# Substitutions in a minibinder designed against a bacterial monooxygenase

The target is a bacterial monooxygenase, or possibly one domain of it, and the binder is a helical protein of 90 residues.

Target sequence: MTRRVRVLVWHADLGAPEELLETYHQVSRKMAGTAGLLGNELLRSTTEPGTYVLISEWESLAAFRAWDVSDGHLVTVPLRRFRDPRRPGRPFDICEVDAAY

Starting binder sequence: MEIVLRFLEWVERYVREGADLPPSPEEDAEYIEHHKEVNALRKAARAAGEDRLAELLEEFLRLARRIFDLGQPEALEALRRQYEAVRRAA

This is the structural model for those sequences.
């Protein structure tokens, strides 16, 4: 059974939340049409000020891995400066959807 | 193989010199160039039917991304081991 994948990446706004949001929009427009990408969202934490989670959803782990190694992932490099440096050990997670309603 | 070693050495310097800080535009550009060079080797290996080498280069690229793009410098030892596997298969 092929399961959908959600990839979570923590970001910090570095005191510039408007720059993070604009960068997210520019990257997401370039991601449009990526094979296997079902969508993405930028979530703002309500309990940890300045923290955001970018969640993307993929048709399968294989689709995400093909993109991850491709030159296509390089469009996301401008977001790298916002990766959350305060979250050692787990700045991201790659999860299969094990159950959903 | 010099291209893959140069990327490994670049990642080692990146980790040593401040992987816990936001990267500069220059570091972003350097990462992009190194990735493209190694990925071109992966594609060439695949086109030549060297599937094992292509798979090893693919994993090398994933580990380098974990270090630079995802902020996981602890993956550096795995990247070094992956380089050795690539070198042996080349």
């Amino acid at each position: 059974m092929t399961r959908r994948v959600r990839v979570l990446v923590w970001h910090a706004d570095l005191g510039a939340p408007e720059e993070l949001l604009e960068t997210y929009h520019q990257v997401s427009r370039k991601m449009a049409g990526t094979a296997g990408l079902l969508g993405n969202e930028l979530l703002r934490s309500t309990t940890e000020p300045g923290t955001y989670v970018l969640i993307s959803e993929w048709e399968s782990l294989a689709a995400f891995r093909a993109w991850d190694v491709s030159d296509g992932h390089l469009v996301t490099v401008p977001l790298r400066r916002f990766r959350d440096p305060r979250r050692p050990g787990r700045p991201f997670d790659i999860c299969e959807v094990d159950a959903a309603y | 193989m010099e291209i893959v070693l140069r990327f490994l050495e670049w990642v080692e310097r990146y980790v040593r010199e401040g992987a816990d800080l936001p990267p500069s535009p220059e570091e972003d550009a350097e990462y992009i160039e190194h990735h493209k060079e190694v990925n071109a080797l992966r594609k060439a290996a695949r086109a030549a039917g060297e599937d094992r080498l292509a798979e090893l280069l693919e994993e090398f690229l994933r580990l380098a991304r974990r270090i630079f793009d995802l902020g996981q410098p602890e993956a550096l030892e795995a990247l070094r081991r992956q380089y050795e596997a690539v070198r042996r298969a080349a």

The site is a largely helical stretch of the target from Phe64 to Arg83, together with Val9 and the region around Phe92. It combines nonpolar side chains (Val69, Leu74, Val77, Phe92) with charged ones (Asp68, Asp71, Arg80, Arg83), and the binder meets it mainly through helices 2 and 3. All structures and binding effects described here are computed, and none is an experimental finding. Each mutant is built on, and compared with, the incumbent, the best design up to that point.

## p.Leu5Arg + p.Gln72Met

This pair is predicted to stabilize the complex greatly and becomes the incumbent. Binder position 5, in helix 1, makes no lasting target contact as either residue. In the loop after helix 3, Met72 keeps the glutamine's packing against target Pro91 and Phe92 and also reaches Gly89, while binder Arg66 and Leu70 gain contacts with target Phe92 and Val9, respectively. A flexible, nonpolar methionine plausibly suits this patch, but neither substitution is tested alone.

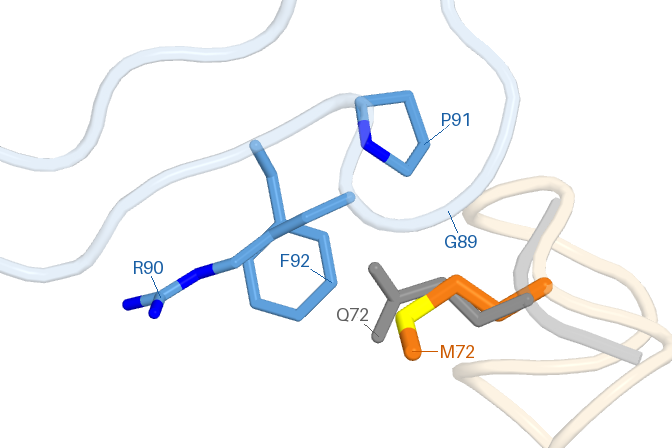
Binder p.Gln72Met beside target Gly89, Pro91 and Phe92, with the old side chain gray, the new one orange and target residues blue. These views use one predicted model apiece and draw its polar contacts as dashes; the discussion ignores those that don't recur across predictions.

## p.Arg42Ser + p.Leu70Asp

The calculation strongly disfavors this mutant. In helix 2, serine loses the packing of Arg42 against target Val69. In helix 3, Asp70 still touches target Phe92 and forms a salt bridge with Arg83, but gives up Val9. The new ion pair apparently cannot offset the lost packing, although the cost cannot be divided between the substitutions.

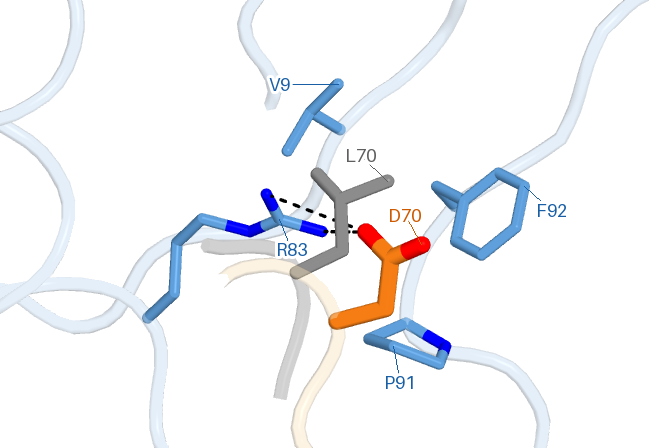
Binder p.Leu70Asp with target Val9, Arg83 and Phe92.

## p.Lys36Arg

This helix 2 substitution is predicted to be harmless but no improvement, so the incumbent stays. Arginine lies against target Leu74 as lysine does, probably because both have a long aliphatic stem.

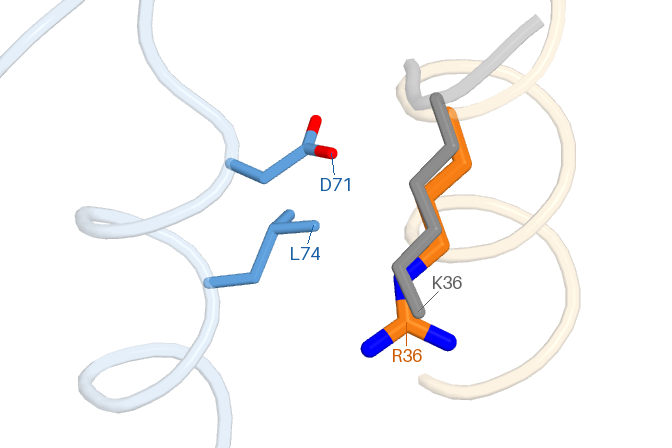
Binder p.Lys36Arg near target Asp71 and Leu74.

## p.His35Thr

The predicted effect is negative. Binder His35, in helix 2, hydrogen-bonds to target Asp71 and to the backbone of Val69 and Ser70, and packs against Asp71, His73 and Leu74. Threonine retains only the Leu74 contact. Although polar, it is presumably too short to reach the imidazole's partners.

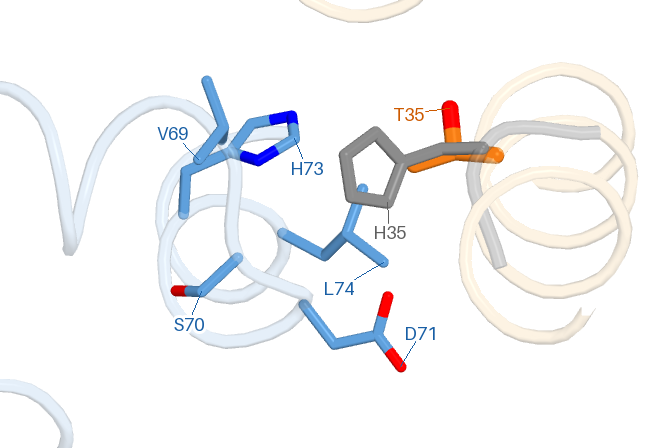
Binder p.His35Thr with target Val69, Ser70, Asp71, His73 and Leu74.

## p.Asp28Phe + p.Leu61Phe

Together these are computed to be highly unfavorable. In the incumbent, Asp28 of helix 2 rests on target Val77, and Leu61 of helix 3 on target Val69. The mutant cannot be placed reliably on the target, so crowding by either aromatic ring remains a conjecture.

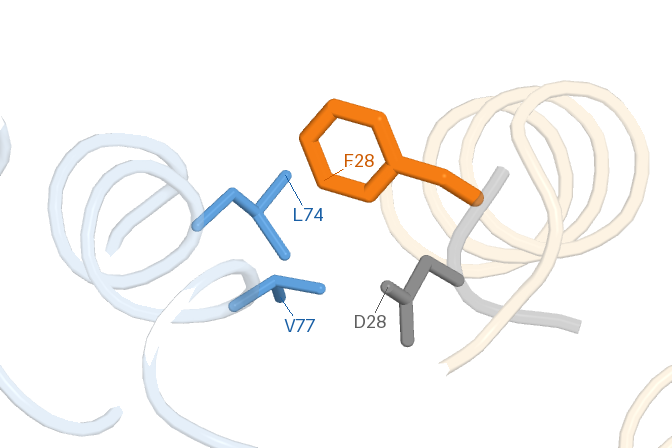
Binder p.Asp28Phe near target Leu74 and Val77.

## p.His35Phe + p.Met72Arg

This combination is predicted to destabilize the complex. Binder Phe35 packs against target Val69, His73 and Leu74, but its ring cannot make the histidine's hydrogen bonds. Binder Arg72 bonds to the backbone of target Gly89 and keeps Phe92 while losing Pro91. Either change could be responsible.

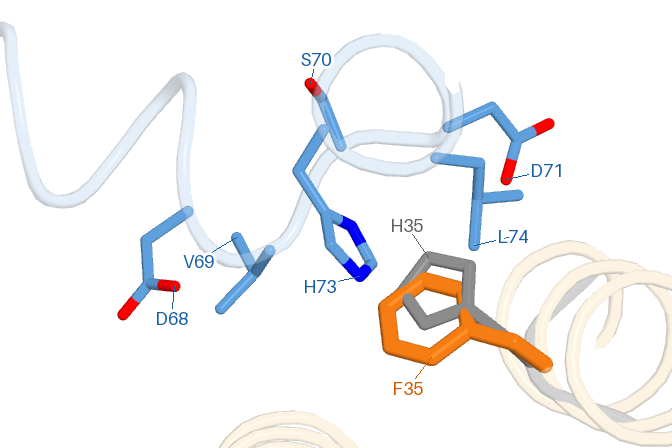
Binder p.His35Phe with target Val69, Asp71, His73 and Leu74.

## p.Arg66Val

Valine at this helix 3 position is disfavored by the calculation. Binder Arg66 lies against target Phe92, which the short valine no longer reaches. Binder Arg62 also loses its salt bridge to target Asp68 and its contacts with target Arg65, suggesting that the effect spreads along the helix.

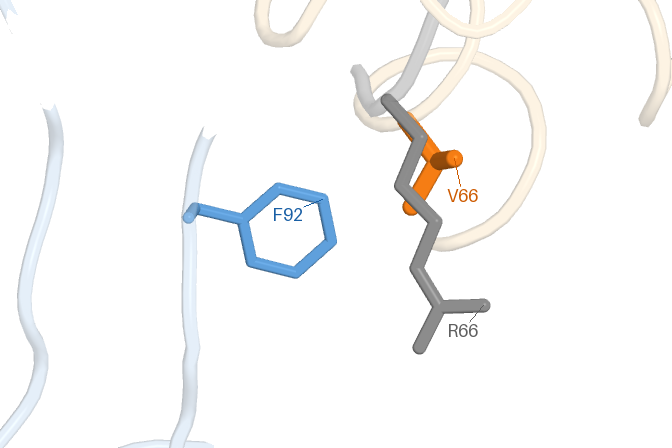
Binder p.Arg66Val beside target Phe92.

## p.Glu27Thr

The substitution is predicted to be helpful and is carried forward. Neither residue at this helix 2 position contacts the target consistently, but the adjacent binder Asp28 gains a salt bridge with target Arg80. Removing a neighboring negative charge may free the aspartate for this pairing. Other contacts lapse, including that of binder Leu70 with target Val9, so the explanation is tentative.

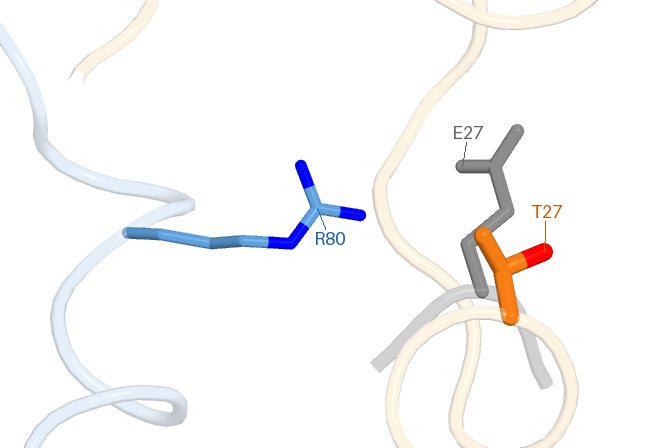
Binder p.Glu27Thr near target Arg80.

## p.Gly18Ser + p.His35Thr

The predicted effect is strongly negative. Binder position 18, in helix 1, has no persistent target contact before or after. Thr35 again forfeits the histidine's hydrogen bonds, and binder Arg42 and Leu61 both lose hold of target Val69.

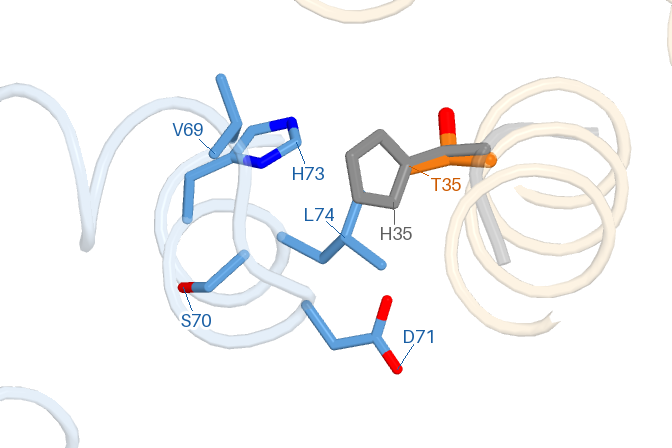
Binder p.His35Thr with target Val69, Ser70, Asp71 and Leu74.

## p.His35Thr

Alone on the same incumbent, this substitution is predicted to be very harmful. The same contacts disappear, including the packing of binder Tyr31 against target His73. The serine in the preceding mutant is therefore not needed to explain its large penalty.

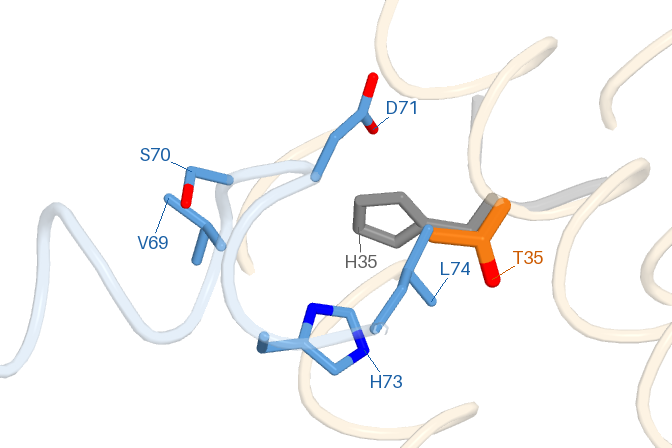
Binder p.His35Thr near target Asp71, His73 and Leu74.

## p.Arg42Val + p.Leu61Val

This mutant is predicted to destabilize the complex severely. Both original binder side chains cover target Val69, whereas Val42 loses the contact and Val61 only grazes it. Binder Asn39 and Arg62 pick up contacts there, but His35 loses its bond to the target Ser70 backbone. Valine seems too short at one or both positions.

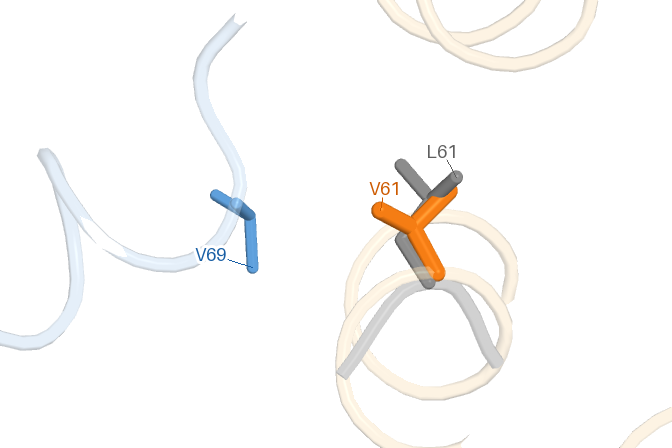
Binder p.Leu61Val beside target Val69.

## p.Asp69Leu

Leucine here is computed to be favorable, and the mutant becomes the incumbent. Binder Asp69, in helix 3, forms a salt bridge with target Arg83. Leu69 gives this up, keeps the backbone hydrogen bond to Arg83, and packs against target Val77 and Arg80. Binder Phe68 also gains a backbone bond to that Arg83. Covering the valine and the arginine's aliphatic stem is probably worth more than the ion pair, which must compete with water.

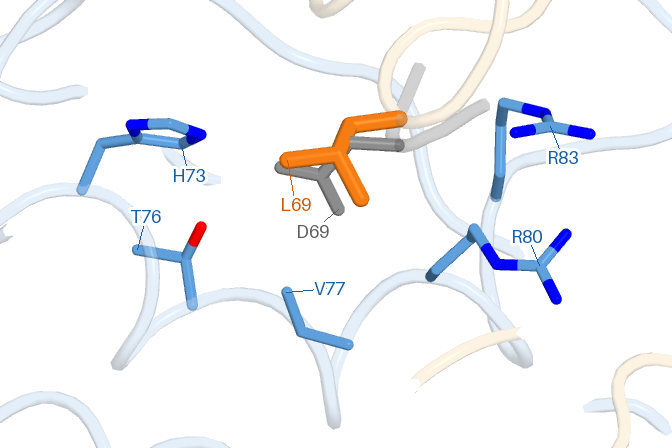
Binder p.Asp69Leu with target Val77, Arg80 and Arg83.

## p.Lys36Asn

The calculation disfavors asparagine by a wide margin. Where binder Lys36 packs against target Leu74, the shorter Asn36 only brushes Leu74 and Asp71. Binder His35 also loses its bonds to the backbone of target Val69 and Ser70, so a long side chain at position 36 may help hold the histidine in place.

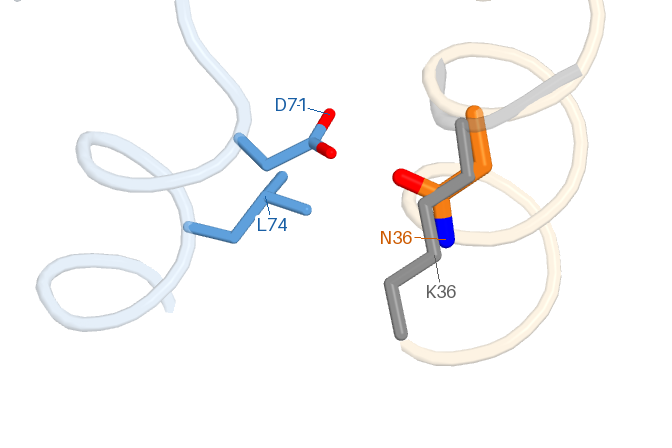
Binder p.Lys36Asn near target Asp71 and Leu74.

## p.His35Thr + p.Lys36Arg

The pair is predicted to be harmful. Binder Arg36 preserves the packing against target Leu74, but nothing replaces the hydrogen bonds of His35. The threonine is the likelier cause, given how each substitution behaves alone.

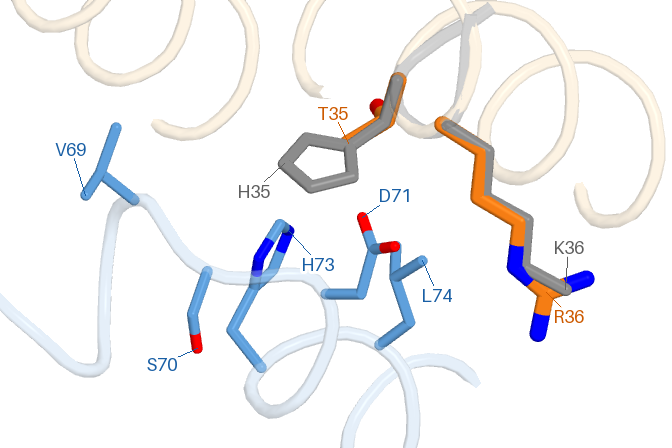
Binder p.His35Thr + p.Lys36Arg with target Ser70, Asp71, His73 and Leu74.

## p.Lys36Arg

On the current incumbent, this substitution is computed to be neutral and is not retained. The contact with target Leu74 persists, consistent with a position that needs length, and perhaps positive charge, more than lysine specifically.

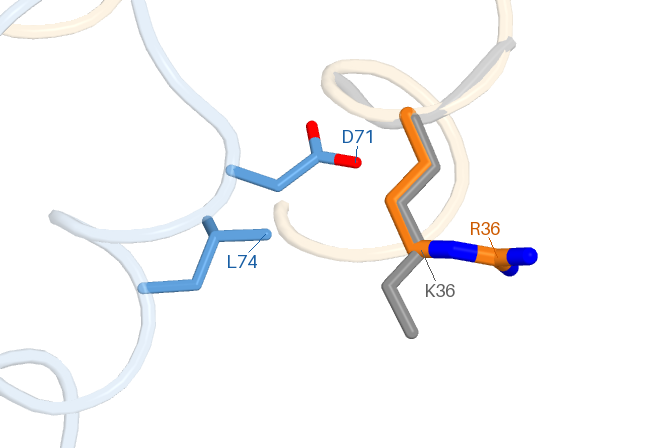
Binder p.Lys36Arg beside target Asp71 and Leu74.

## p.Asp28Phe + p.Leu70Arg

The predicted effect is large and negative. Phenylalanine cannot form the salt bridge of binder Asp28 with target Arg80, and arginine puts a charge where binder Leu70 meets target Val9 and Phe92. Both are plausible liabilities, but the model finds no dependable binding arrangement in which to examine them.

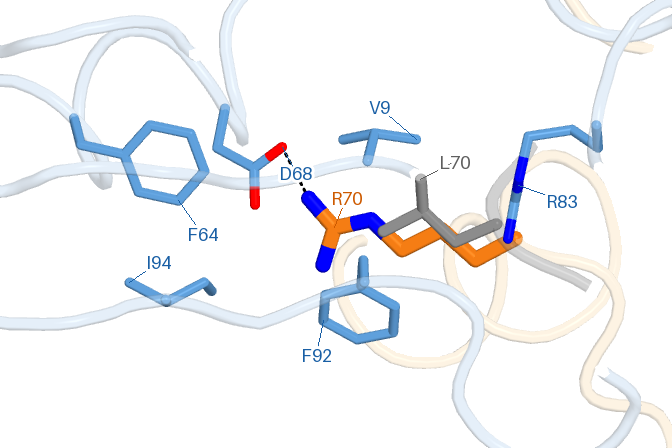
Binder p.Leu70Arg with target Val9, Arg83 and Phe92.

## p.His35Thr

With Leu69 now in the binder, threonine is still computed to be unfavorable. It touches only target Leu74, while binder Tyr31 loses its packing against target His73, and binder Leu61 against target Val69. The added packing in helix 3 does not appear to make the histidine dispensable.

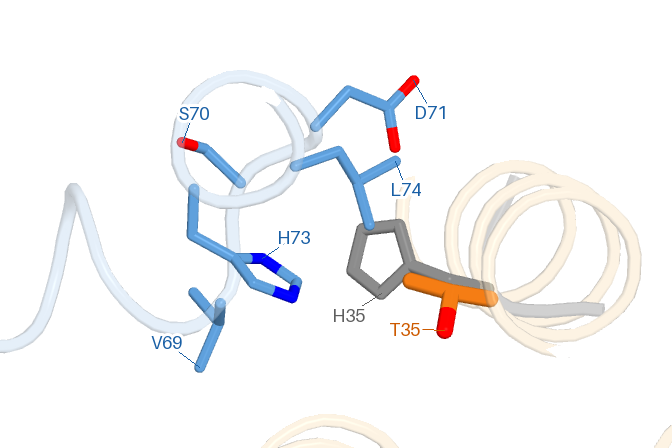
Binder p.His35Thr with target Val69, Asp71, His73 and Leu74.

## p.His35Thr + p.Ala85Glu

This mutant is disfavored by the calculation. Binder position 85, in helix 4, makes no stable target contact as alanine or glutamate. Thr35 lacks the histidine's hydrogen bonds as before, which probably accounts for the result.

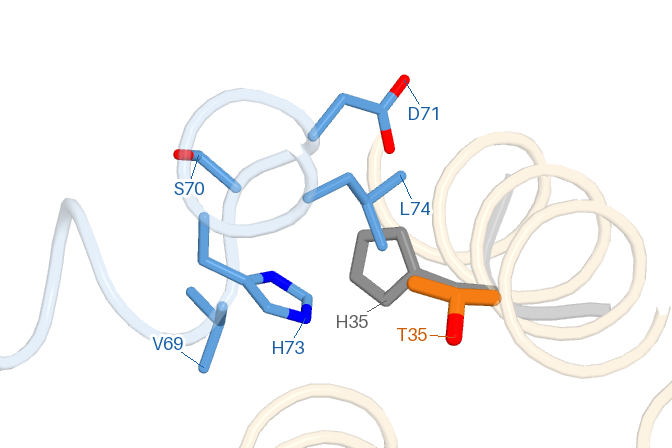
Binder p.His35Thr near target Val69, Ser70, Asp71 and Leu74.

## The resulting design

The best design carries p.Leu5Arg + p.Glu27Thr + p.Asp69Leu + p.Gln72Met. It is strongly favored over the starting binder by the calculation, and its interface is modelled with confidence.

Final binder sequence: MEIVRRFLEWVERYVREGADLPPSPETDAEYIEHHKEVNALRKAARAAGEDRLAELLEEFLRLARRIFLLGMPEALEALRRQYEAVRRAA

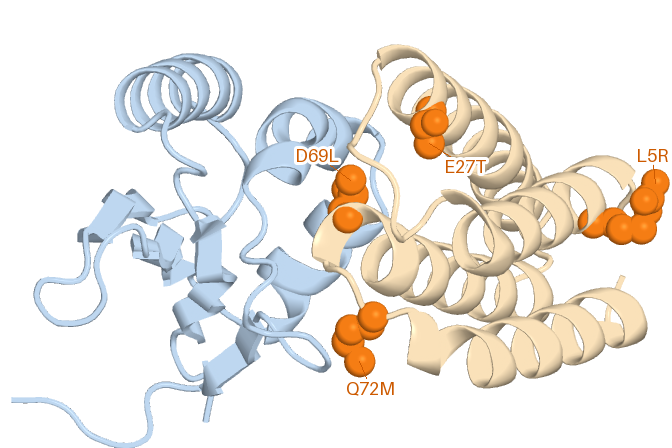
The final complex, with the target pale blue, the binder pale orange and the side chains that differ from the start as orange spheres.

## What the target asks of a binder

On binder helix 2, the predictions favor histidine at position 35, which both packs and hydrogen-bonds along target residues 69 to 74. Beside it, they favor lysine or arginine at 36 to cover target Leu74. The best design also keeps Asp28 paired with target Arg80, helped perhaps by an uncharged threonine at 27.

Elsewhere, the predictions favor side chains long enough to cover the target's nonpolar surface. Binder Leu69 serves target Val77 and Arg80, and binder Arg66 serves target Phe92. With evidence only from paired substitutions, they also favor binder Leu70 and Met72 around target Phe92, and binder Arg42 and Leu61 over target Val69.

The calculations argue most directly against threonine at binder position 35, asparagine at 36 and valine at 66. Phenylalanine at 28, 35 or 61, shorter residues at 42 or 61, and a charge at 70 or 72 appear only in disfavored double mutants, and are best avoided with that caveat.